The target is an RNA polymerase sigma-70 region 2 domain-containing protein from Sorangium cellulosum, and the binder is a 121-residue nanobody (VHH).

Target sequence: MQTRRRKTAAVPERSTPKHPAIRIPVERILAERRWIAARVASGGVPRRDREDVVQAVIVAAWMAVEADRYRPDPSIAPRRALLGWLFGIVWRKVGHHVNRAWVRREIPMADPWSARPS

Starting binder: QVQLVETGGGLVQPGGSLRLSCAASGFKFSSAYMGWARQVPGKGLEWVSYIDNGGDTEYQDSVKGRFTISRDNAKSTVYLQMNSLKPEDTAVYYCATFVYDSSSGTASQSWGQGTQVTVSS

Predicted starting complex, target first:
């Protein structure tokens, strides 16, 4: 899809107005709990840790809404906009969790030292 | 019963520093998200920063680079180090924890009583 026909924002500082922040109730985020859990599982989080990561996503999203960081494009259907935004949060929390667990050796992903020269 | 007690507020000159503390009890602190919000006079409540159970942090844009949130799980305490304070940072600062109970499917918030921070010449 060609969508980059107008100038990029790489050089000028971002001066375009953001979409208005909206406050959604936490229940709206909770309604997507199963979707969130499926994304957490697909991201490679071990079963025993999934509930904690799902909680982290829900609370992160909730706090971001309270901080006026939820600014959906009003031309996009509300649920689609919410899920796209939630996916960014899921991706960040899953990536951090997997990396932290691997570093602490709670969930060995791969031994990074197996190819080290002696 | 959840209790959150903030300390460390006060009067400080612009450019100065303060460190806020929030002593927590009545829940499993090491698994909790902790945060700071503030209420500027004549304005609504706004979040400032939060820290997740793994130590990841988020900051409101206006405080990035000046404020640092941290936690000490052994002391059940969260901190907000505030540097390069400005008059617009004047507010009542509240410690908060946000809980999602998966068994009931409900979410709740617990807040402290607040501590006043005043930045004035």
């Amino acid at each position: 899809m060609q969508t980059r026909r107008r100038k990029t924002a790489a050089v000028p500082e971002r001066s375009t107005p953001k979409h208005p922040a909206i406050r959604i109730p936490v229940e709206r985020i909770l309604a997507e709990r199963r979707w969130i859990a499926a994304r957490v599982a697909s991201g490679g989080v071990p079963r025993r840790d999934r509930e904690d990561v799902v909680q982290a996503v829900i609370v992160a999203a909730w706090m971001a809404v309270e901080a006026d960081r939820y600014r959906p494009d009003p031309s996009i259907a509300p649920r689609r906009a919410l899920l796209g935004w939630l996916f960014g949060i899921v991706w960040r929390k899953v990536g951090h969790h997997v990396n932290r667990a691997w570093v602490r050796r709670e969930i060995p992903m791969a031994d990074p030292w197996s190819a080290r020269p002696s | 019963q959840v209790q959150l007690v903030e300390t460390g507020g006060g009067l400080v000159q612009p450019g100065g520093s303060l460190r806020l503390s929030c002593a927590a009890s009545g829940f499993k602190f090491s698994s909790a998200y902790m945060g700071w919000a503030r209420q500027v006079p004549g304005k609504g409540l706004e979040w400032v920063s939060y820290i997740d159970n793994g130590g990841d942090t988020e900051y409101q844009d206006s405080v990035k680079g000046r404020f640092t949130i941290s936690r000490d799980n052994a002391k059940s305490t969260v901190y907000l180090q505030m540097n390069s304070l400005k008059p617009e940072d004047t507010a009542v600062y509240y410690c908060a924890t946000f809980v999602y109970d998966s068994s009931s499917g409900t979410a709740s918030q617990s807040w402290g009583q607040g501590t006043q921070v005043t930045v004035s010449s």

The target site is mostly helical. It combines hydrophobic residues, including Val26, Leu30, Ile58, Val59, Trp62 and Met63, with charged ones such as Arg33, Glu51, Glu66, Lys93 and, in a loop, Arg69. Numbering runs sequentially along each chain and follows no antibody scheme.

All structures and changes in binding here are computed, not measured. Each step mutates the best design so far, called the reference, and is compared with it.

## Step 1: position 100

Q: What's the predicted binding verdict on Tyr100Gly?

A: Unfavorable: weaker predicted binding, so the starting design remains the reference. Tyr100, in the binder's CDR3 loop, lies against target Leu30, Arg33, Gln55 and Ile58 and hydrogen-bonds to Arg33. With glycine, no reliable pose emerges, suggesting that the ring anchors the loop.

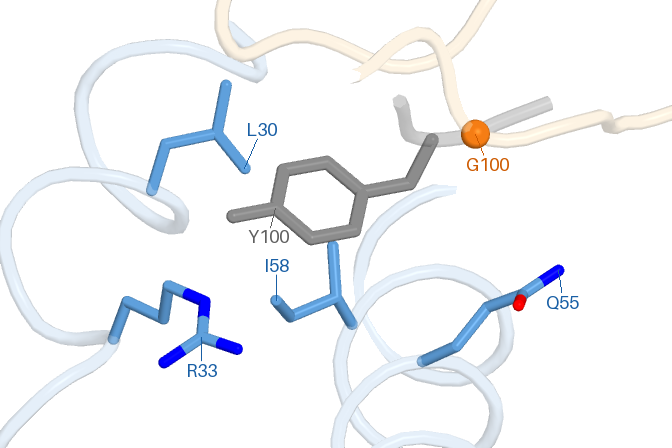
Tyr100Gly, with the old side chain gray, the new residue orange, and target Leu30, Arg33, Gln55 and Ile58 blue. Here and below, any dashes link polar atoms that lie close in one sampled model; some don't hold up in repeat predictions, and the text doesn't count them.

## Step 2: position 105

Q: Is the binder predicted to bind the target better with Gly105Asn?

A: Yes, modelled binding is better. Gly105 in CDR3 only grazes target Leu30, whereas asparagine hydrogen-bonds to that residue's backbone and rests against target Arg33. Its short amide probably helps fasten the loop. Binder Phe98 and Ser102 also gain packing against target Val59 and Glu51, respectively. The mutation is carried forward.

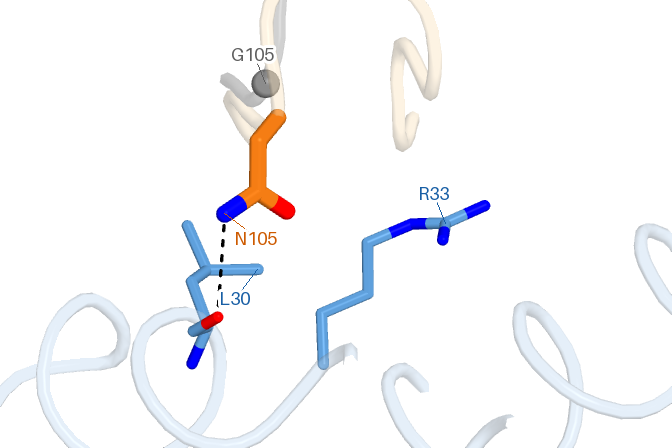
Gly105Asn beside target Leu30 and Arg33.

## Step 3: position 55

Q: Does Gly55Ala give better predicted affinity than the reference has?

A: No, predicted affinity is about equal. Neither residue at this CDR2 position keeps a steady contact with the target, so the added methyl group presumably has little to act on. Glycine stays.

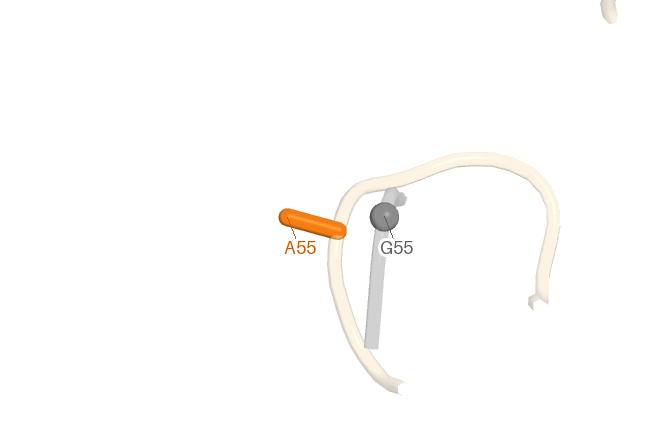
Gly55Ala, with no target residue close enough to draw.

## Step 4: positions 100, 105 and 106

Q: Is the computed effect of Tyr100Thr + Asn105Lys + Thr106Val on affinity enhancing, neutral or detrimental?

A: Strongly detrimental in the prediction, and the reference stands. There, binder Tyr100 and Asn105 both engage target Leu30 and Arg33, while Thr106 only brushes Leu30. The variant cannot be placed with confidence. Losing the ring and the amide is a plausible cause, but the three effects are not separable.

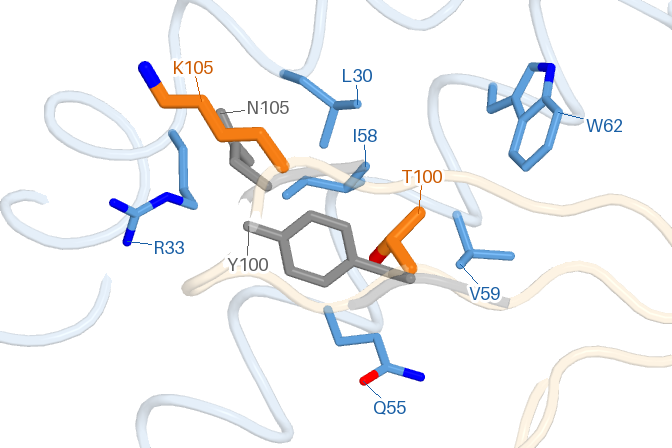
Tyr100Thr + Asn105Lys near target Leu30, Arg33, Gln55 and Ile58.

## Step 5: positions 105 and 107

Q: Claim: the Asn105Glu + Ala107Met variant is a better predicted binder than the reference. Agree or disagree?

A: Disagree; it is predicted to bind far worse and is dropped. Binder Asn105 and Ala107 both meet target Leu30 in the reference, while the variant has no dependable pose. Glutamate cannot donate a side-chain hydrogen bond as asparagine can, and methionine may crowd the loop; either could be responsible.

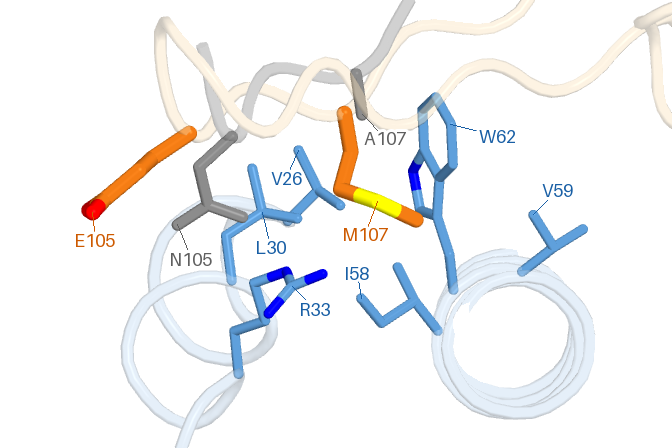
Asn105Glu + Ala107Met near target Val26, Leu30, Arg33 and Trp62.

## Step 6: positions 56, 98 and 109

Q: What's the modelled binding verdict on Asp56Gln + Phe98Tyr + Gln109Arg?

A: Favorable: much stronger predicted binding, and all three are kept. In CDR2, Gln56 packs and hydrogen-bonds with target His96, which aspartate hardly reaches. In CDR3, Tyr98 retains phenylalanine's contacts with target Val59 and Trp62 and adds Met63. Arg109 still lies against target Trp62 and gains a salt bridge to Glu66. Arginine's long stem and positive tip seem suited to this aromatic and acidic pair, though no mutation can take the credit alone.

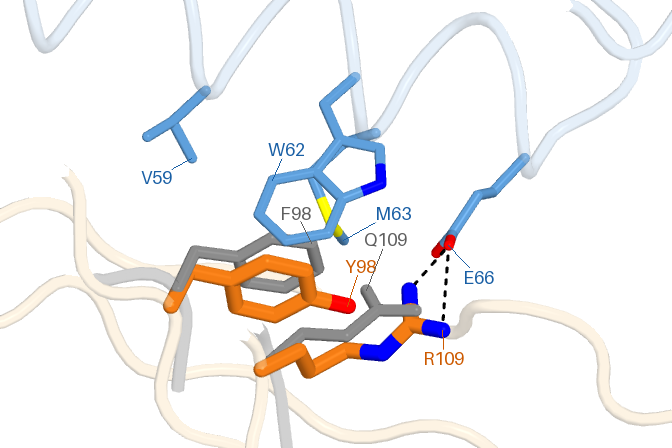
Phe98Tyr + Gln109Arg with target Val59, Trp62, Met63 and Glu66.

## Step 7: positions 102 and 105

Q: Is the binder expected to bind better with Ser102Asn + Asn105Trp?

A: No, predicted binding is far worse, and neither is kept. Asn102 preserves serine's hydrogen bond to target Glu51. Trp105 still touches target Arg33 but gives up asparagine's packing and backbone hydrogen bond at Leu30. Binder Tyr33 also loses target Gln55, and binder Ala107 loses Leu30. The bulky indole may displace the loop, although it is not tested alone.

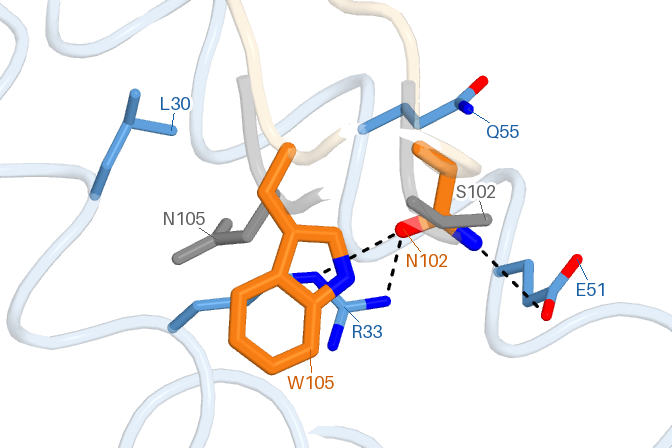
Ser102Asn + Asn105Trp with target Leu30, Arg33, Glu51 and Gln55.

## Step 8: positions 33 and 107

Q: Does Tyr33Thr + Ala107Val give better computed affinity than the reference has?

A: Yes, better predicted affinity, making this the new reference. In CDR1, Thr33 keeps target Val59 but drops tyrosine's contacts with Gln55 and Ala56. Val107 sits against target Val26 and Trp62, where alanine meets Leu30 and Trp62. Elsewhere, the backbone of binder Ser31 gains a hydrogen bond to target Gln55, and binder Glu58 a salt bridge to target Arg69. Valine may fill the hydrophobic patch better, or threonine may let its neighbors settle closer.

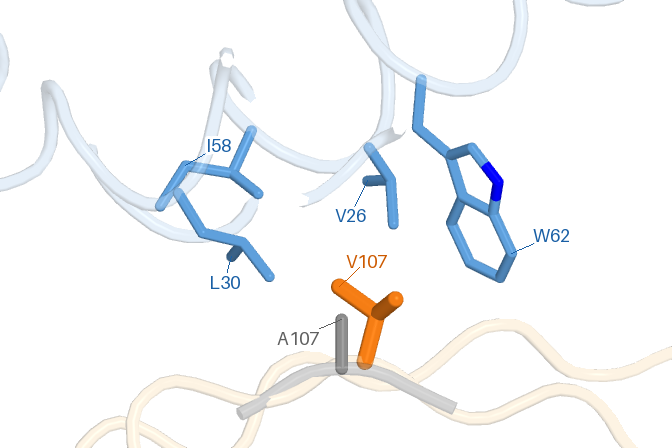
Ala107Val among target Val26, Leu30, Ile58 and Trp62.

## Step 9: positions 56 and 105

Q: How does Gln56Asn + Asn105Gly classify for modelled affinity: enhancing, neutral or detrimental?

A: Detrimental, with a large predicted loss, so the reference holds. Binder Gln56 hydrogen-bonds to target Lys93 and lies against it and His96, while binder Asn105 engages target Leu30 and Arg33. Shortening both leaves no trustworthy pose. Undoing step 2 probably contributes, and Asn56 may also fall short of its partners.

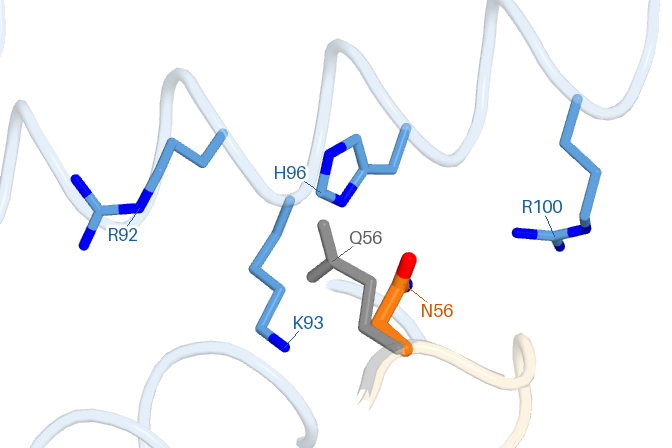
Gln56Asn near target Arg92, Lys93, His96 and Arg100.

## Step 10: position 98

Q: Claim: Tyr98Ser makes a better modelled binder than the reference. Agree or disagree?

A: Agree, it is predicted to bind better, and serine is carried forward. Tyr98 presses against target Val59, Trp62 and Met63, which serine only skims, so the local contacts do not explain the gain. Binder framework residue Trp47 trades target Ala67 and Arg69 for packing with Met63 and a hydrogen bond to Glu66, and binder Asp52 gains target Ala56. A smaller side chain may let the wider interface seat itself better.

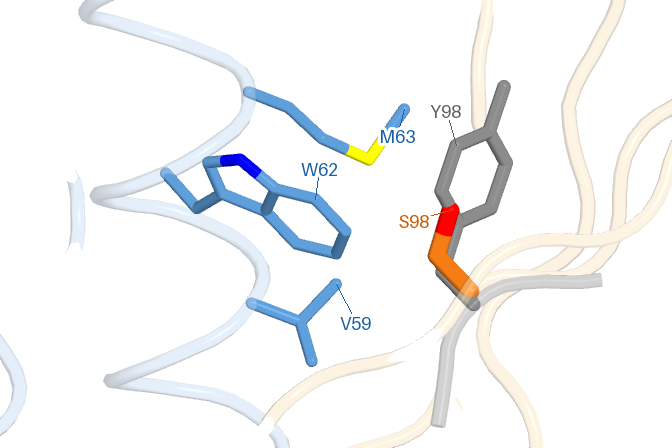
Tyr98Ser facing target Val59, Trp62 and Met63.

## Step 11: positions 98 and 100

Q: What's the computed binding verdict on Ser98Asn + Tyr100Pro?

A: Unfavorable: much weaker predicted binding, and both are discarded. In the reference, Ser98 makes only glancing contact, while Tyr100 covers target Leu30, Gln55 and Ile58. The variant's placement is uncertain. Proline removes the aromatic ring and constrains the backbone, making it the likelier cause given step 1, though Asn98 may contribute.

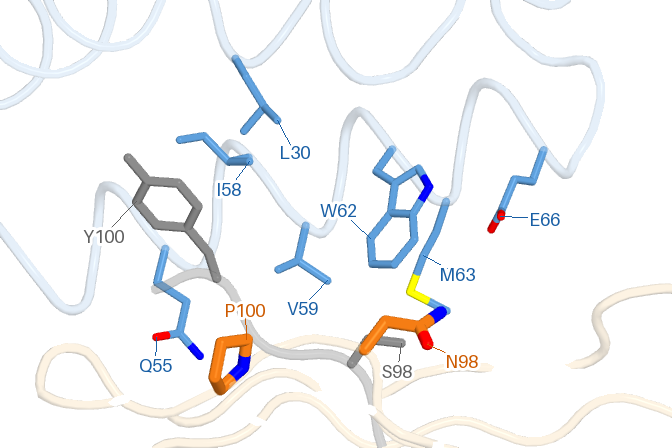
Ser98Asn + Tyr100Pro near target Leu30, Gln55, Ile58, Val59 and Trp62.

## Step 12: position 59

Q: Does the binder bind better in the prediction with Tyr59Phe?

A: No, predicted binding is about the same, and tyrosine stays. Either residue at this CDR2 position hydrogen-bonds to target Arg69 through its own backbone, so the hydroxyl appears dispensable.

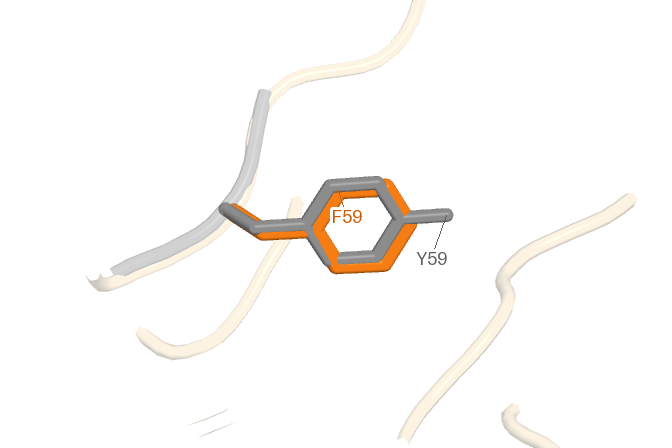
Tyr59Phe, with no target residue near enough to show.

## Step 13: positions 105 and 107

Q: Does Asn105Gly + Val107Pro give better expected affinity than the reference has?

A: No, far poorer predicted affinity, leaving the reference unchanged. Binder Asn105 holds target Leu30 and Arg33, and binder Val107 meets target Val26 and Trp62; with both replaced, no convincing pose is found. Glycine removes the amide and proline may distort CDR3, but their shares are unknown.

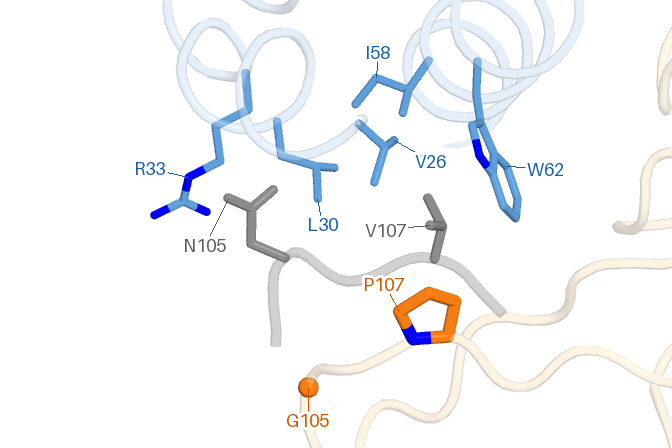
Asn105Gly + Val107Pro near target Val26, Leu30, Arg33 and Trp62.

## Step 14: position 107

Q: Is Val107Tyr enhancing, neutral or detrimental to predicted affinity?

A: Severely detrimental as modelled, so valine stays. The binder adopts a different pose. In place of valine's contacts with target Val26 and Trp62, tyrosine lies against target Arg80, Leu83 and Gly84 and hydrogen-bonds to the Arg80 backbone. The ring is probably too large for the original patch, and new contacts elsewhere need not mean a better interface.

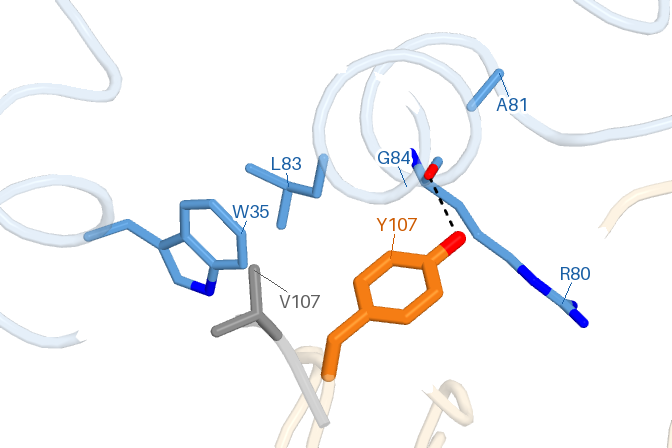
Val107Tyr with target Trp35, Arg80, Leu83 and Gly84.

## Step 15: position 50

Q: Claim: the Tyr50His variant is predicted to bind better than the reference. Agree or disagree?

A: Disagree; computed binding is far worse, and tyrosine is retained. Tyr50 in CDR2 rests on target Met63. With histidine the pose shifts, and the residue instead touches target Gly88 and hydrogen-bonds to its backbone. Binder Ser31 loses its bond to target Gln55, while binder Asp52 and Gln56 lose packing with target Ala56 and Lys93, respectively. The smaller, more polar ring likely suits methionine less well.

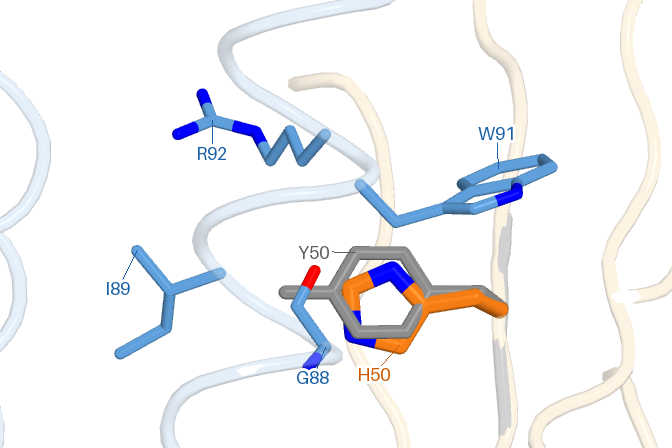
Tyr50His with target Gly88, Ile89, Trp91 and Arg92.

## Step 16: positions 98 and 100

Q: What's the predicted binding verdict on Ser98Tyr + Tyr100Asn?

A: Unfavorable: far weaker modelled binding, and neither is adopted. The pair replaces the lightly touching Ser98 and removes the ring that covers target Leu30, Gln55 and Ile58, leaving no reliable pose. Earlier references accommodate Tyr98, so losing Tyr100 is the more probable cause. A tyrosine two positions away apparently cannot stand in for it.

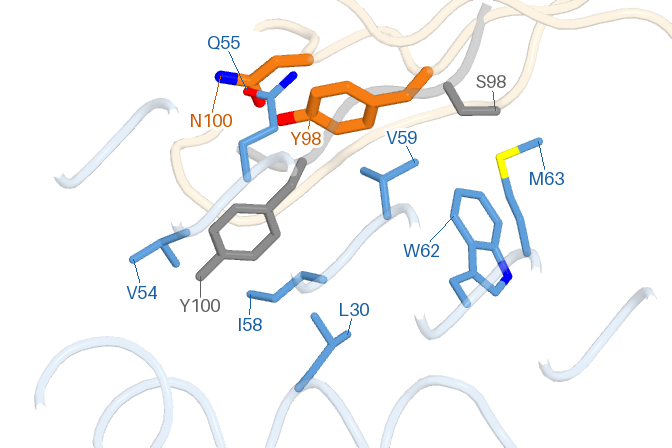
Ser98Tyr + Tyr100Asn near target Leu30, Gln55, Ile58, Trp62 and Met63.

## Step 17: position 105

Q: Is the binder predicted to bind better with Asn105Lys?

A: No, it is predicted to bind far worse, so asparagine stays. Asn105 hydrogen-bonds to the backbone of target Leu30 and nestles against Leu30 and Arg33, whereas the lysine variant cannot be reliably positioned. Lysine is probably too long for that bond, and Arg33 may repel its charge.

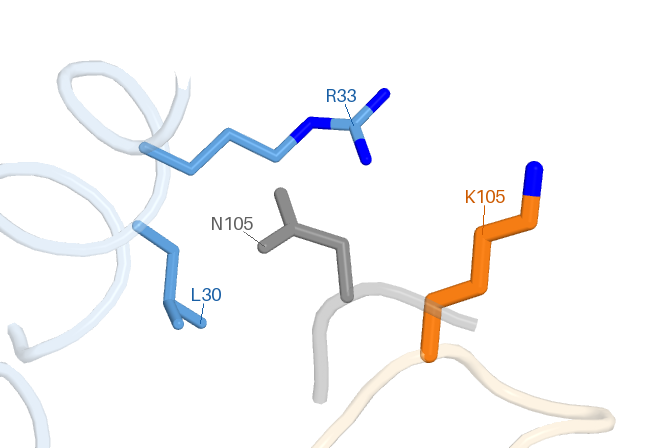
Asn105Lys beside target Leu30 and Arg33.

## Step 18: position 59

Q: Does Tyr59Ser give better modelled affinity than the reference has?

A: No, computed affinity is about equal, and the reference is kept. The hydrogen bond from the binder's backbone to target Arg69 survives removal of the whole ring. Together with step 12, this suggests that the side chain matters little to the interface.

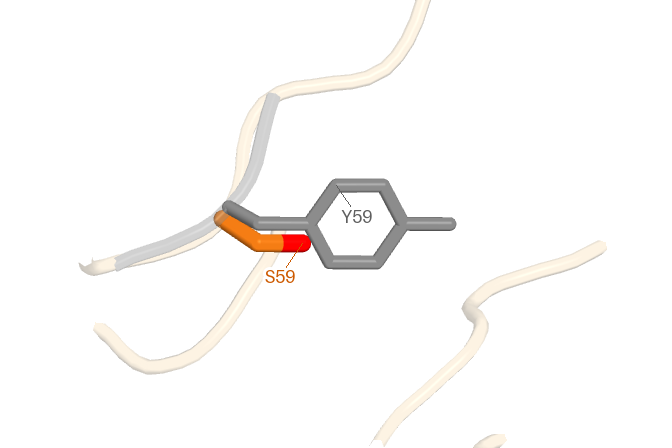
Tyr59Ser, with no target residue within drawing distance.

## The resulting design

The best design overall comes from step 10 and is predicted to bind far better than the starting one. Relative to the start, it carries Tyr33Thr + Asp56Gln + Phe98Ser + Gly105Asn + Ala107Val + Gln109Arg.

Final binder: QVQLVETGGGLVQPGGSLRLSCAASGFKFSSATMGWARQVPGKGLEWVSYIDNGGQTEYQDSVKGRFTISRDNAKSTVYLQMNSLKPEDTAVYYCATSVYDSSSNTVSRSWGQGTQVTVSS

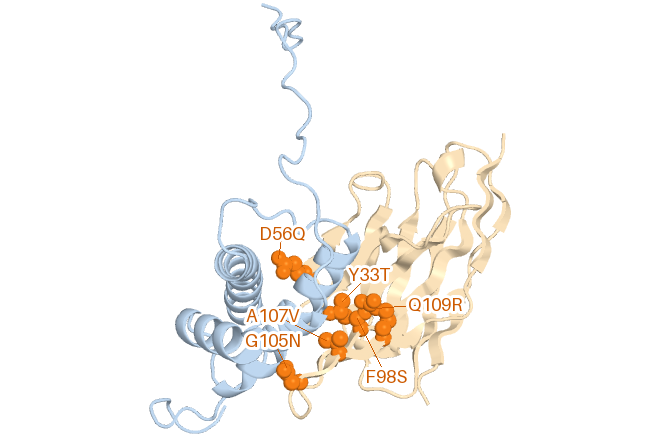
The whole final complex, with the target pale blue, the binder pale orange and side chains that differ from the start as orange spheres.

## What this target wants

The predictions favor aromatic rings at two binder positions: Tyr100 against target Leu30, Gln55 and Ile58, and Tyr50 against target Met63. They also favor a short neutral amide at 105, bonded to the backbone of target Leu30, and a small serine over tyrosine at 98. Single mutations support each of these.

Other preferences rest on combined mutations and are less certain: a compact hydrophobic Val107 against target Val26 and Trp62, a positive Arg109 by target Glu66, a polar Gln56 reaching target Lys93 and His96, and a small Thr33 on target Val59. Binder Asp52 and Glu58 add salt bridges to target Lys93 and Arg69, respectively, but are never varied.

The substitutions tried at binder positions 55 and 59 make little predicted difference. The predictions argue against removing the ring at 100, against histidine at 50 or tyrosine at 107, and against lysine or glycine at 105. Glutamate or tryptophan at 105 and methionine or proline at 107 also look best avoided, though they appear only in combination.